# Mutating a minibinder against a Paenibacillus L,D-transpeptidase

The target was an L,D-transpeptidase from Paenibacillus.

Target sequence: MWIYSIMSAGVLKAAPLEDNVSLVIDKSDHRLQVFLNETPVYYFAIATGKGSLTPEGEFKIANKVKNPWYLRKNIPGGDKKNPLGTRWMGLSVPNTGGYKYGIHGTNNPYSIGHSVSSGCIRMRNKDVEWLFRHIPIGTKVSIQQ

Starting binder: MEAILKVTYDGVKFIVKAIPLSNKKAKFEIQRGKTLLEIEADYNPKTKKFRVANIVMMVHGKPVKVEAILTYDKGKITKLQVKIELDKSQ

The predicted pose of the binder on its target:
Amino acid sequence: MWIYSIMSAGVLKAAPLEDNVSLVIDKSDHRLQVFLNETPVYYFAIATGKGSLTPEGEFKIANKVKNPWYLRKNIPGGDKKNPLGTRWMGLSVPNTGGYKYGIHGTNNPYSIGHSVSSGCIRMRNKDVEWLFRHIPIGTKVSIQQ
Amino acid sequence: MEAILKVTYDGVKFIVKAIPLSNKKAKFEIQRGKTLLEIEADYNPKTKKFRVANIVMMVHGKPVKVEAILTYDKGKITKLQVKIELDKSQ
């Protein structure tokens, strides 16, 4: 459960999640974990890239797109055939602008748990929708073997 | 405080919103139908602008580049500009 608080004039609000939230992607376990204050609080099953195609390292969420278009095949956002599914969260992999590698949904949930993508992290649409609602731009993402 | 600009390119409507978050950061939201893109930009104090560029979207099966520039001076928004053009890299 996420708690947000923003201090404003005379009103206490929940702190931004970005102060205490990070993501760890474990390629070997096909798992994305959400950490709050160094404590894992949720995990999700994921698909990863074939072989070493998913880059390892320390990244950040660079952009977020609801109903992303699959530009390579000109498939509209929201289309059932769209392999990106319902959400895109871009990763700050150097020299990619945040649009080459990302955490996104899928039109093929049977791929979850396998190393089958061209490098992106796939999630079930409901799971990536949850991340999208709670994980802000700039959140740290560690991708590990 | 925010600025909003509606732009039509080849019959397709884009809604661009730019929101200064501080003197150093602004958020841009670019909406095209059901698709909403969010991104942040850093302030350039020499030009007095926040800028996002090279955002590729599709219009009638062709890729276009979207650029948005928010001019922000002395704590005030003075201008929001949006440019949409055919992506020459095709």

All structures and outcomes here were computed, and none was confirmed by experiment.

## R32G, K34Q and V56E

In the starting binder, the first template, Arg32 lay against target Trp69, Lys34 made a backbone hydrogen bond to target Asn67, and Val56 touched target Leu71. With R32G, K34Q and V56E, the binder was predicted to grip far worse. No reliable bound structure emerged. Uncovering the tryptophan or placing a charge beside the leucine may have been costly.

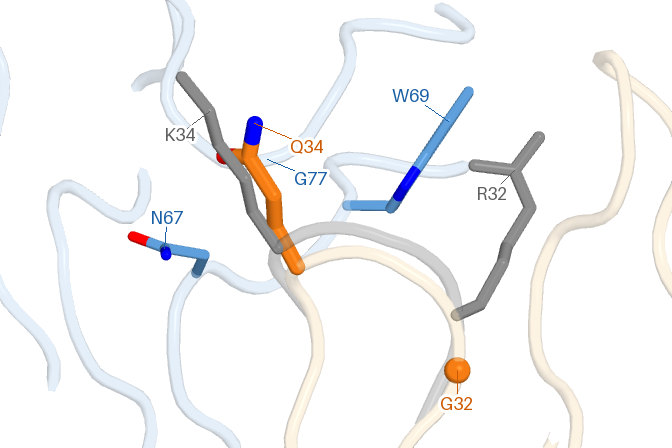
K34Q and R32G near target Asn67 and Trp69, with old side chains gray, new ones orange and target residues blue. Throughout, dashed lines are the polar contacts of just the one model drawn; the text goes by what most predictions agree on, which may be fewer bonds.

## T35S, L36Q and M58Q

Binder Thr35 hydrogen-bonded to target Asn67 and Trp69, Leu36 paired backbones with target Lys66, and Met58 rested on target Trp69, Leu71 and Asn74. The three mutations seemed to hurt predicted binding. The candidate's placement was uncertain, perhaps because each gave up nonpolar surface.

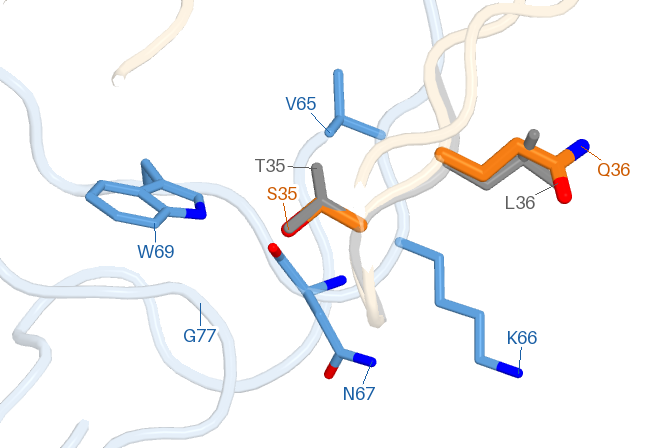
T35S and L36Q, overlaid on the template's pose near target Lys66, Asn67 and Trp69.

## G61N

Gly61, in a binder loop, only grazed target Asn74. G61N was predicted to be roughly neutral for binding and was not kept. The binder shifted and Asn61 hydrogen-bonded to that asparagine, a bond that may merely have replaced one to water.

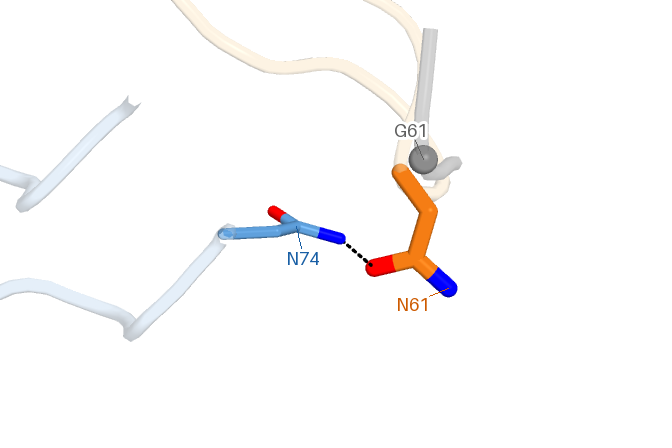
G61N beside target Asn74, with the template overlaid on the new pose.

## M58W

M58W enlarged the binder strand residue that met target Trp69, Leu71 and Asn74. Computed affinity fell sharply, and no dependable complex was obtained. A rigid indole probably fitted this patch less well than flexible methionine.

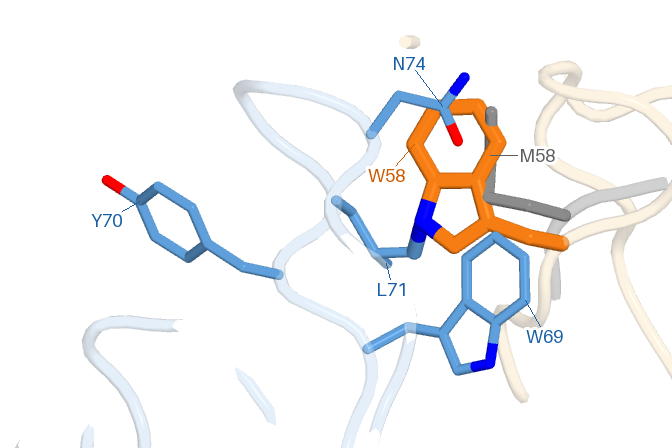
M58W near target Trp69, Leu71 and Asn74.

## L36D, L37M and M58W

This candidate combined M58W with mutations of binder Leu36, paired with target Lys66, and Leu37, which touched target Val65 and Tyr99. It was predicted to grip worse than the template. Its position was unresolved, so contacts could not explain why the loss was milder than with M58W alone.

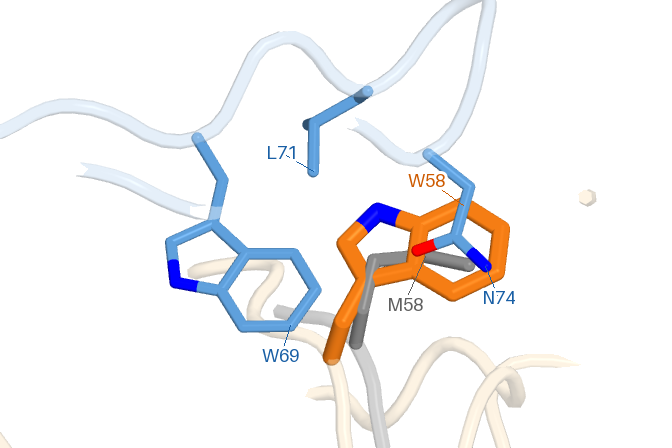
M58W in the triple mutant, with target Trp69, Leu71 and Asn74.

## L37A, E38D and G61H

Binder Leu37 contacted target Val65 and Tyr99, Glu38 paired backbones with target Lys64, and Gly61 lay near target Asn74. Mutating all three seemed to hurt predicted binding greatly. No convincing arrangement was found, and shortening adjacent side chains may have left the binder's pairing strand poorly supported.

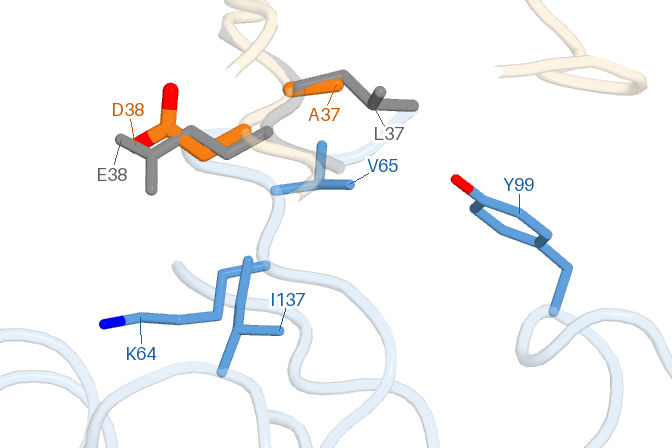
E38D and L37A near target Lys64, Val65 and Tyr99.

## M58Y

M58Y replaced the binder methionine lying against target Trp69, Leu71 and Asn74. It was predicted to be strongly detrimental to binding. As with tryptophan, the complex was poorly defined, suggesting that this patch disfavored bulky rings.

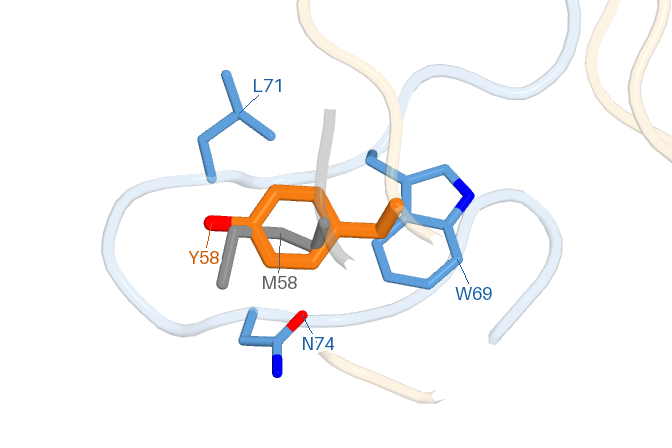
M58Y beside target Trp69, Leu71 and Asn74.

## I39Q

I39Q altered a residue on the binder's pairing strand that only brushed target Ala62, Tyr99 and Ile137. Modelled affinity rose greatly, and this candidate became the template. Gln39 lay against target Asn63 and Tyr99 and hydrogen-bonded to the tyrosine. Its longer, amide-tipped side chain apparently reached polar partners that isoleucine could not use.

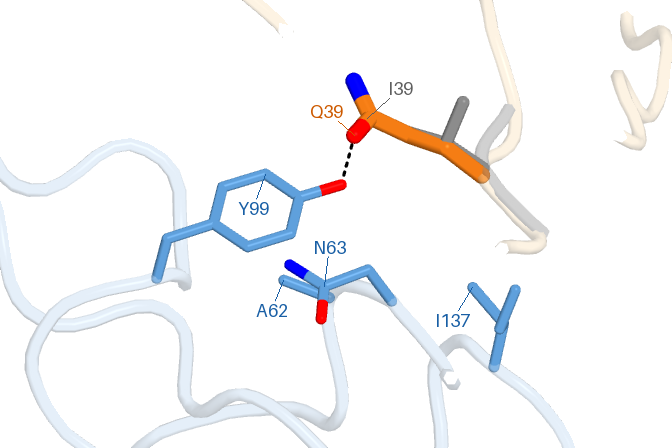
I39Q among target Ala62, Asn63, Tyr99 and Ile137.

## E38V

Binder Glu38 shared a backbone hydrogen bond with target Lys64. With E38V, the binder was predicted to grip far worse and could not be placed reliably. Valine can form the same backbone bond, so the loss may reflect glutamate's reach or its negative charge near the lysine.

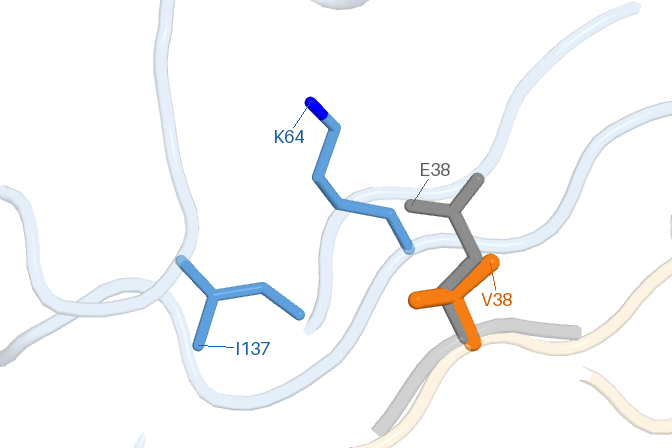
E38V, overlaid on the template's pose near target Lys64 and Ile137.

## L37V

Binder Leu37 sat against target Val65 and Tyr99. L37V seemed to help predicted binding and joined I39Q in the template. Val37 kept only the contact with target Val65, while binder Glu38 now also leaned on target Lys64. Compact, strand-favoring valine may have let the paired strands settle together.

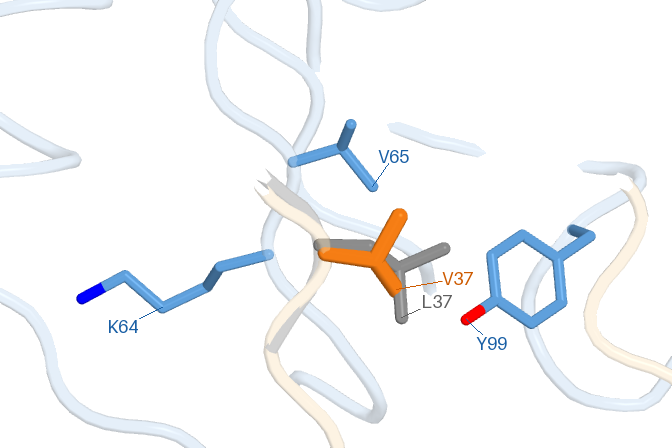
L37V near target Lys64, Val65 and Tyr99.

## L36F, E38L and V56F

Binder Leu36 and Glu38 paired with target Lys66 and Lys64, respectively, and Val56 touched target Leu71. These mutations were predicted to be highly detrimental to binding. No trustworthy pose remained. Crowding by the rings or loss of the glutamate could have been responsible.

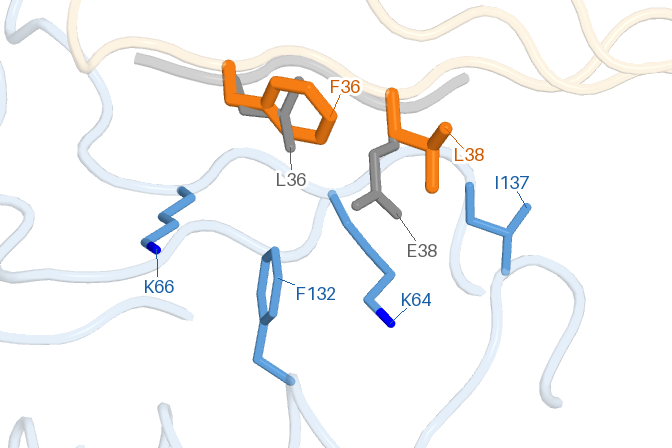
L36F and E38L, overlaid on the template's pose near target Lys64, Lys66 and Phe132.

## K34Q, L36I and V56P

These mutations changed binder Lys34, Leu36 and Val56, which met target Asn67, Lys66 and Leu71, respectively. Expected affinity was raised, and all three entered the template.

Gln34 preserved the old contacts. Ile36 kept its backbone bond and added packing against target Lys66, while Pro56 reached target Tyr99 as well as Leu71. The extra packing plausibly explained the gain, although no single mutation could be credited.

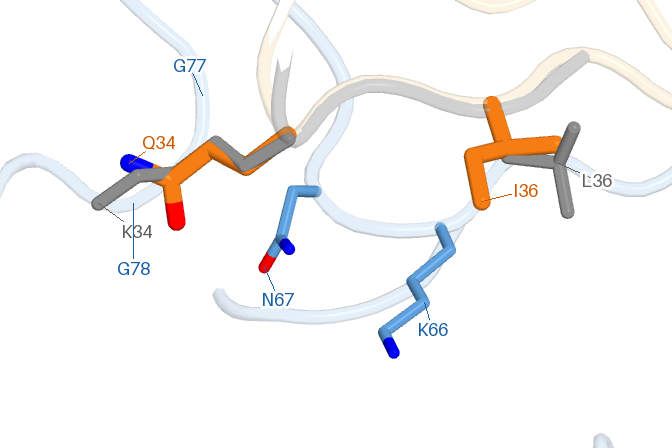
K34Q and L36I beside target Lys66 and Asn67.

## T35D, I36Q and G61H

Binder Thr35 hydrogen-bonded to the backbone of target Asn67, Ile36 lay along target Lys66, and Gly61 skimmed target Asn74. With these mutations, the binder was predicted to grip far worse.

The binder moved. Asp35 traded target Asn67 for a hydrogen bond to target Trp69, which His61 also touched, and Gln36 kept only its backbone bond. Binder Glu38 gained a salt bridge to target Lys64, but Arg32, Pro56 and Met58 lost target Trp69, Leu71 and Asn74, respectively. The lost packing probably outweighed the new bonds.

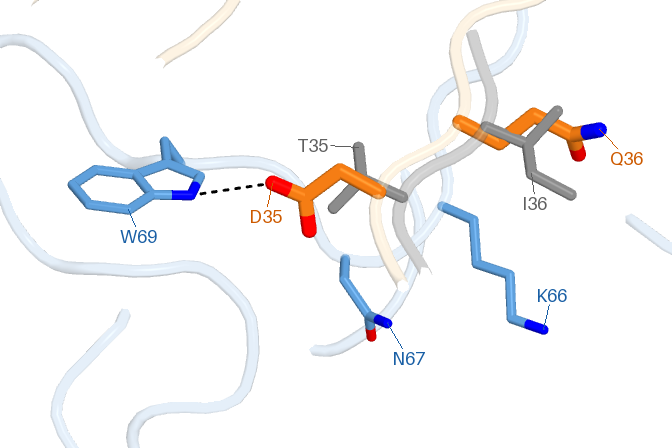
T35D and I36Q near target Lys66, Asn67 and Trp69, with the template overlaid on the new pose.

## I4L, Q34K and M58Y

Binder Ile4 had no consistent target contact, Gln34 met target Asn67, and Met58 covered target Trp69, Leu71 and Asn74. The mutations seemed to hurt predicted binding. Contacts at positions 4 and 34 were unchanged, and Tyr58 kept methionine's partners while adding a hydrogen bond to the backbone of target Leu71. These contacts did not explain the loss, though the earlier result for M58Y made it the likeliest cause.

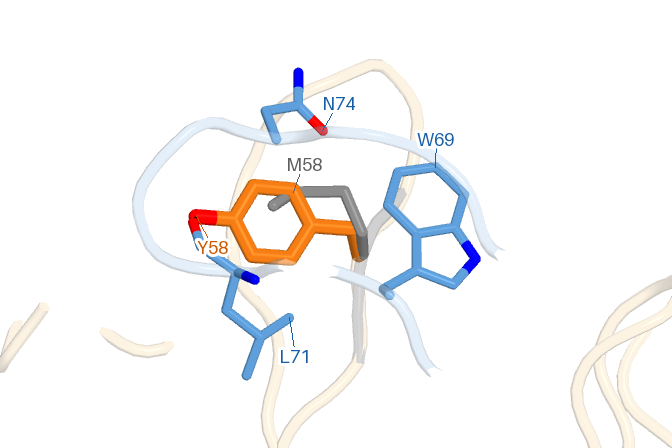
M58Y near target Trp69, Leu71 and Asn74, with the template overlaid on the new pose.

## Q34K, K49T and P63R

Binder Gln34 bonded to target Asn67, whereas strand residues Lys49 and Pro63 had no lasting target partners. The combination was predicted to be about neutral for binding and was not kept. The pose shifted, Thr49 stayed clear and Arg63 grazed target Leu71. Lys34 retained its backbone bond, which probably explained why either side chain served there.

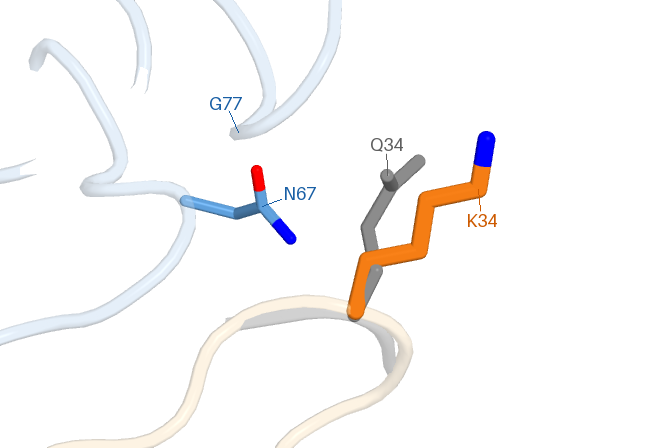
Q34K near target Asn67 and Gly77, with the template overlaid on the new pose.

## P63R

P63R alone replaced a binder proline that lacked regular contact with the target. Predicted affinity was neither appreciably raised nor lowered, and the template stood. Arg63 rested on target Leu71, but this peripheral contact apparently added little.

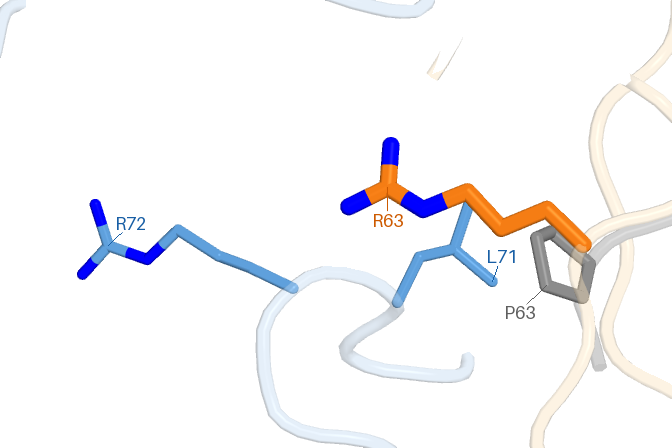
P63R beside target Leu71 and Arg72.

## E38Y

Binder Glu38 both paired with and leaned on target Lys64. With E38Y, the binder was predicted to grip worse. Tyr38 kept both interactions and also reached target Phe132. As with valine, losing the negative charge near the lysine may have mattered, even with added packing.

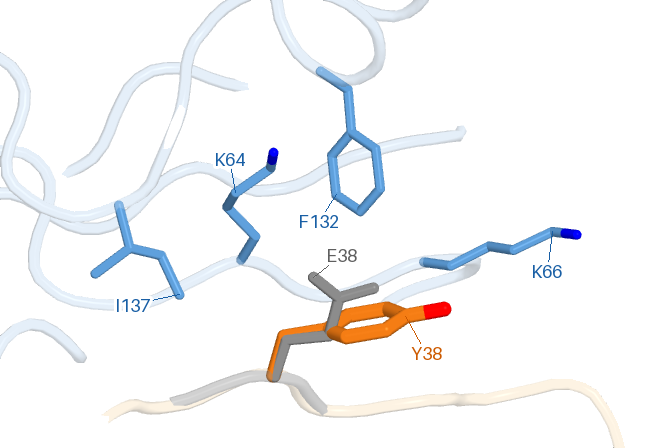
E38Y near target Lys64 and Phe132, with the template overlaid on the new pose.

## The final template and the target's preferences

The best candidate carried K34Q, L36I, L37V, I39Q and V56P. It was predicted to bind far better than the starting binder, through a confidently modelled interface.

Final sequence: MEAILKVTYDGVKFIVKAIPLSNKKAKFEIQRGQTIVEQEADYNPKTKKFRVANIPMMVHGKPVKVEAILTYDKGKITKLQVKIELDKSQ

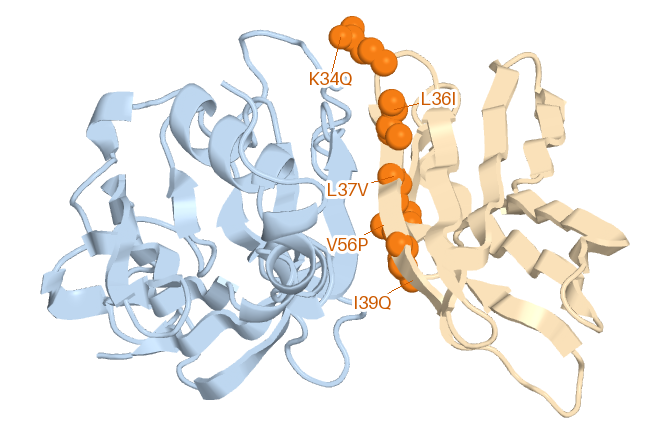
The final complex, with the target pale blue, the binder pale orange and the mutated side chains as orange spheres.

The predictions favored a binder strand pairing with the backbone of target Lys64 and Lys66. Along it they favored Thr35 against target Asn67, β-branched Ile36 and Val37, and glutamate at 38. Glutamine at 39, hydrogen-bonded to target Tyr99, gave the largest gain. In the final model, binder Val37, Ile55 and Pro56 also touched that tyrosine, and Glu40 met target Ile137.

Around target Trp69 and Leu71, the best model used binder Arg32, compact Pro56 and flexible Met58. Binder position 34 appeared to accept lysine or glutamine, and extra contacts from 61 or 63 brought no clear benefit. The predictions argued against aromatic rings at 58 and against replacing Glu38, even where the new side chain made more contacts. Polar residues at 36, and charge or bulk at 56, also fared poorly, although these were tried only alongside other mutations.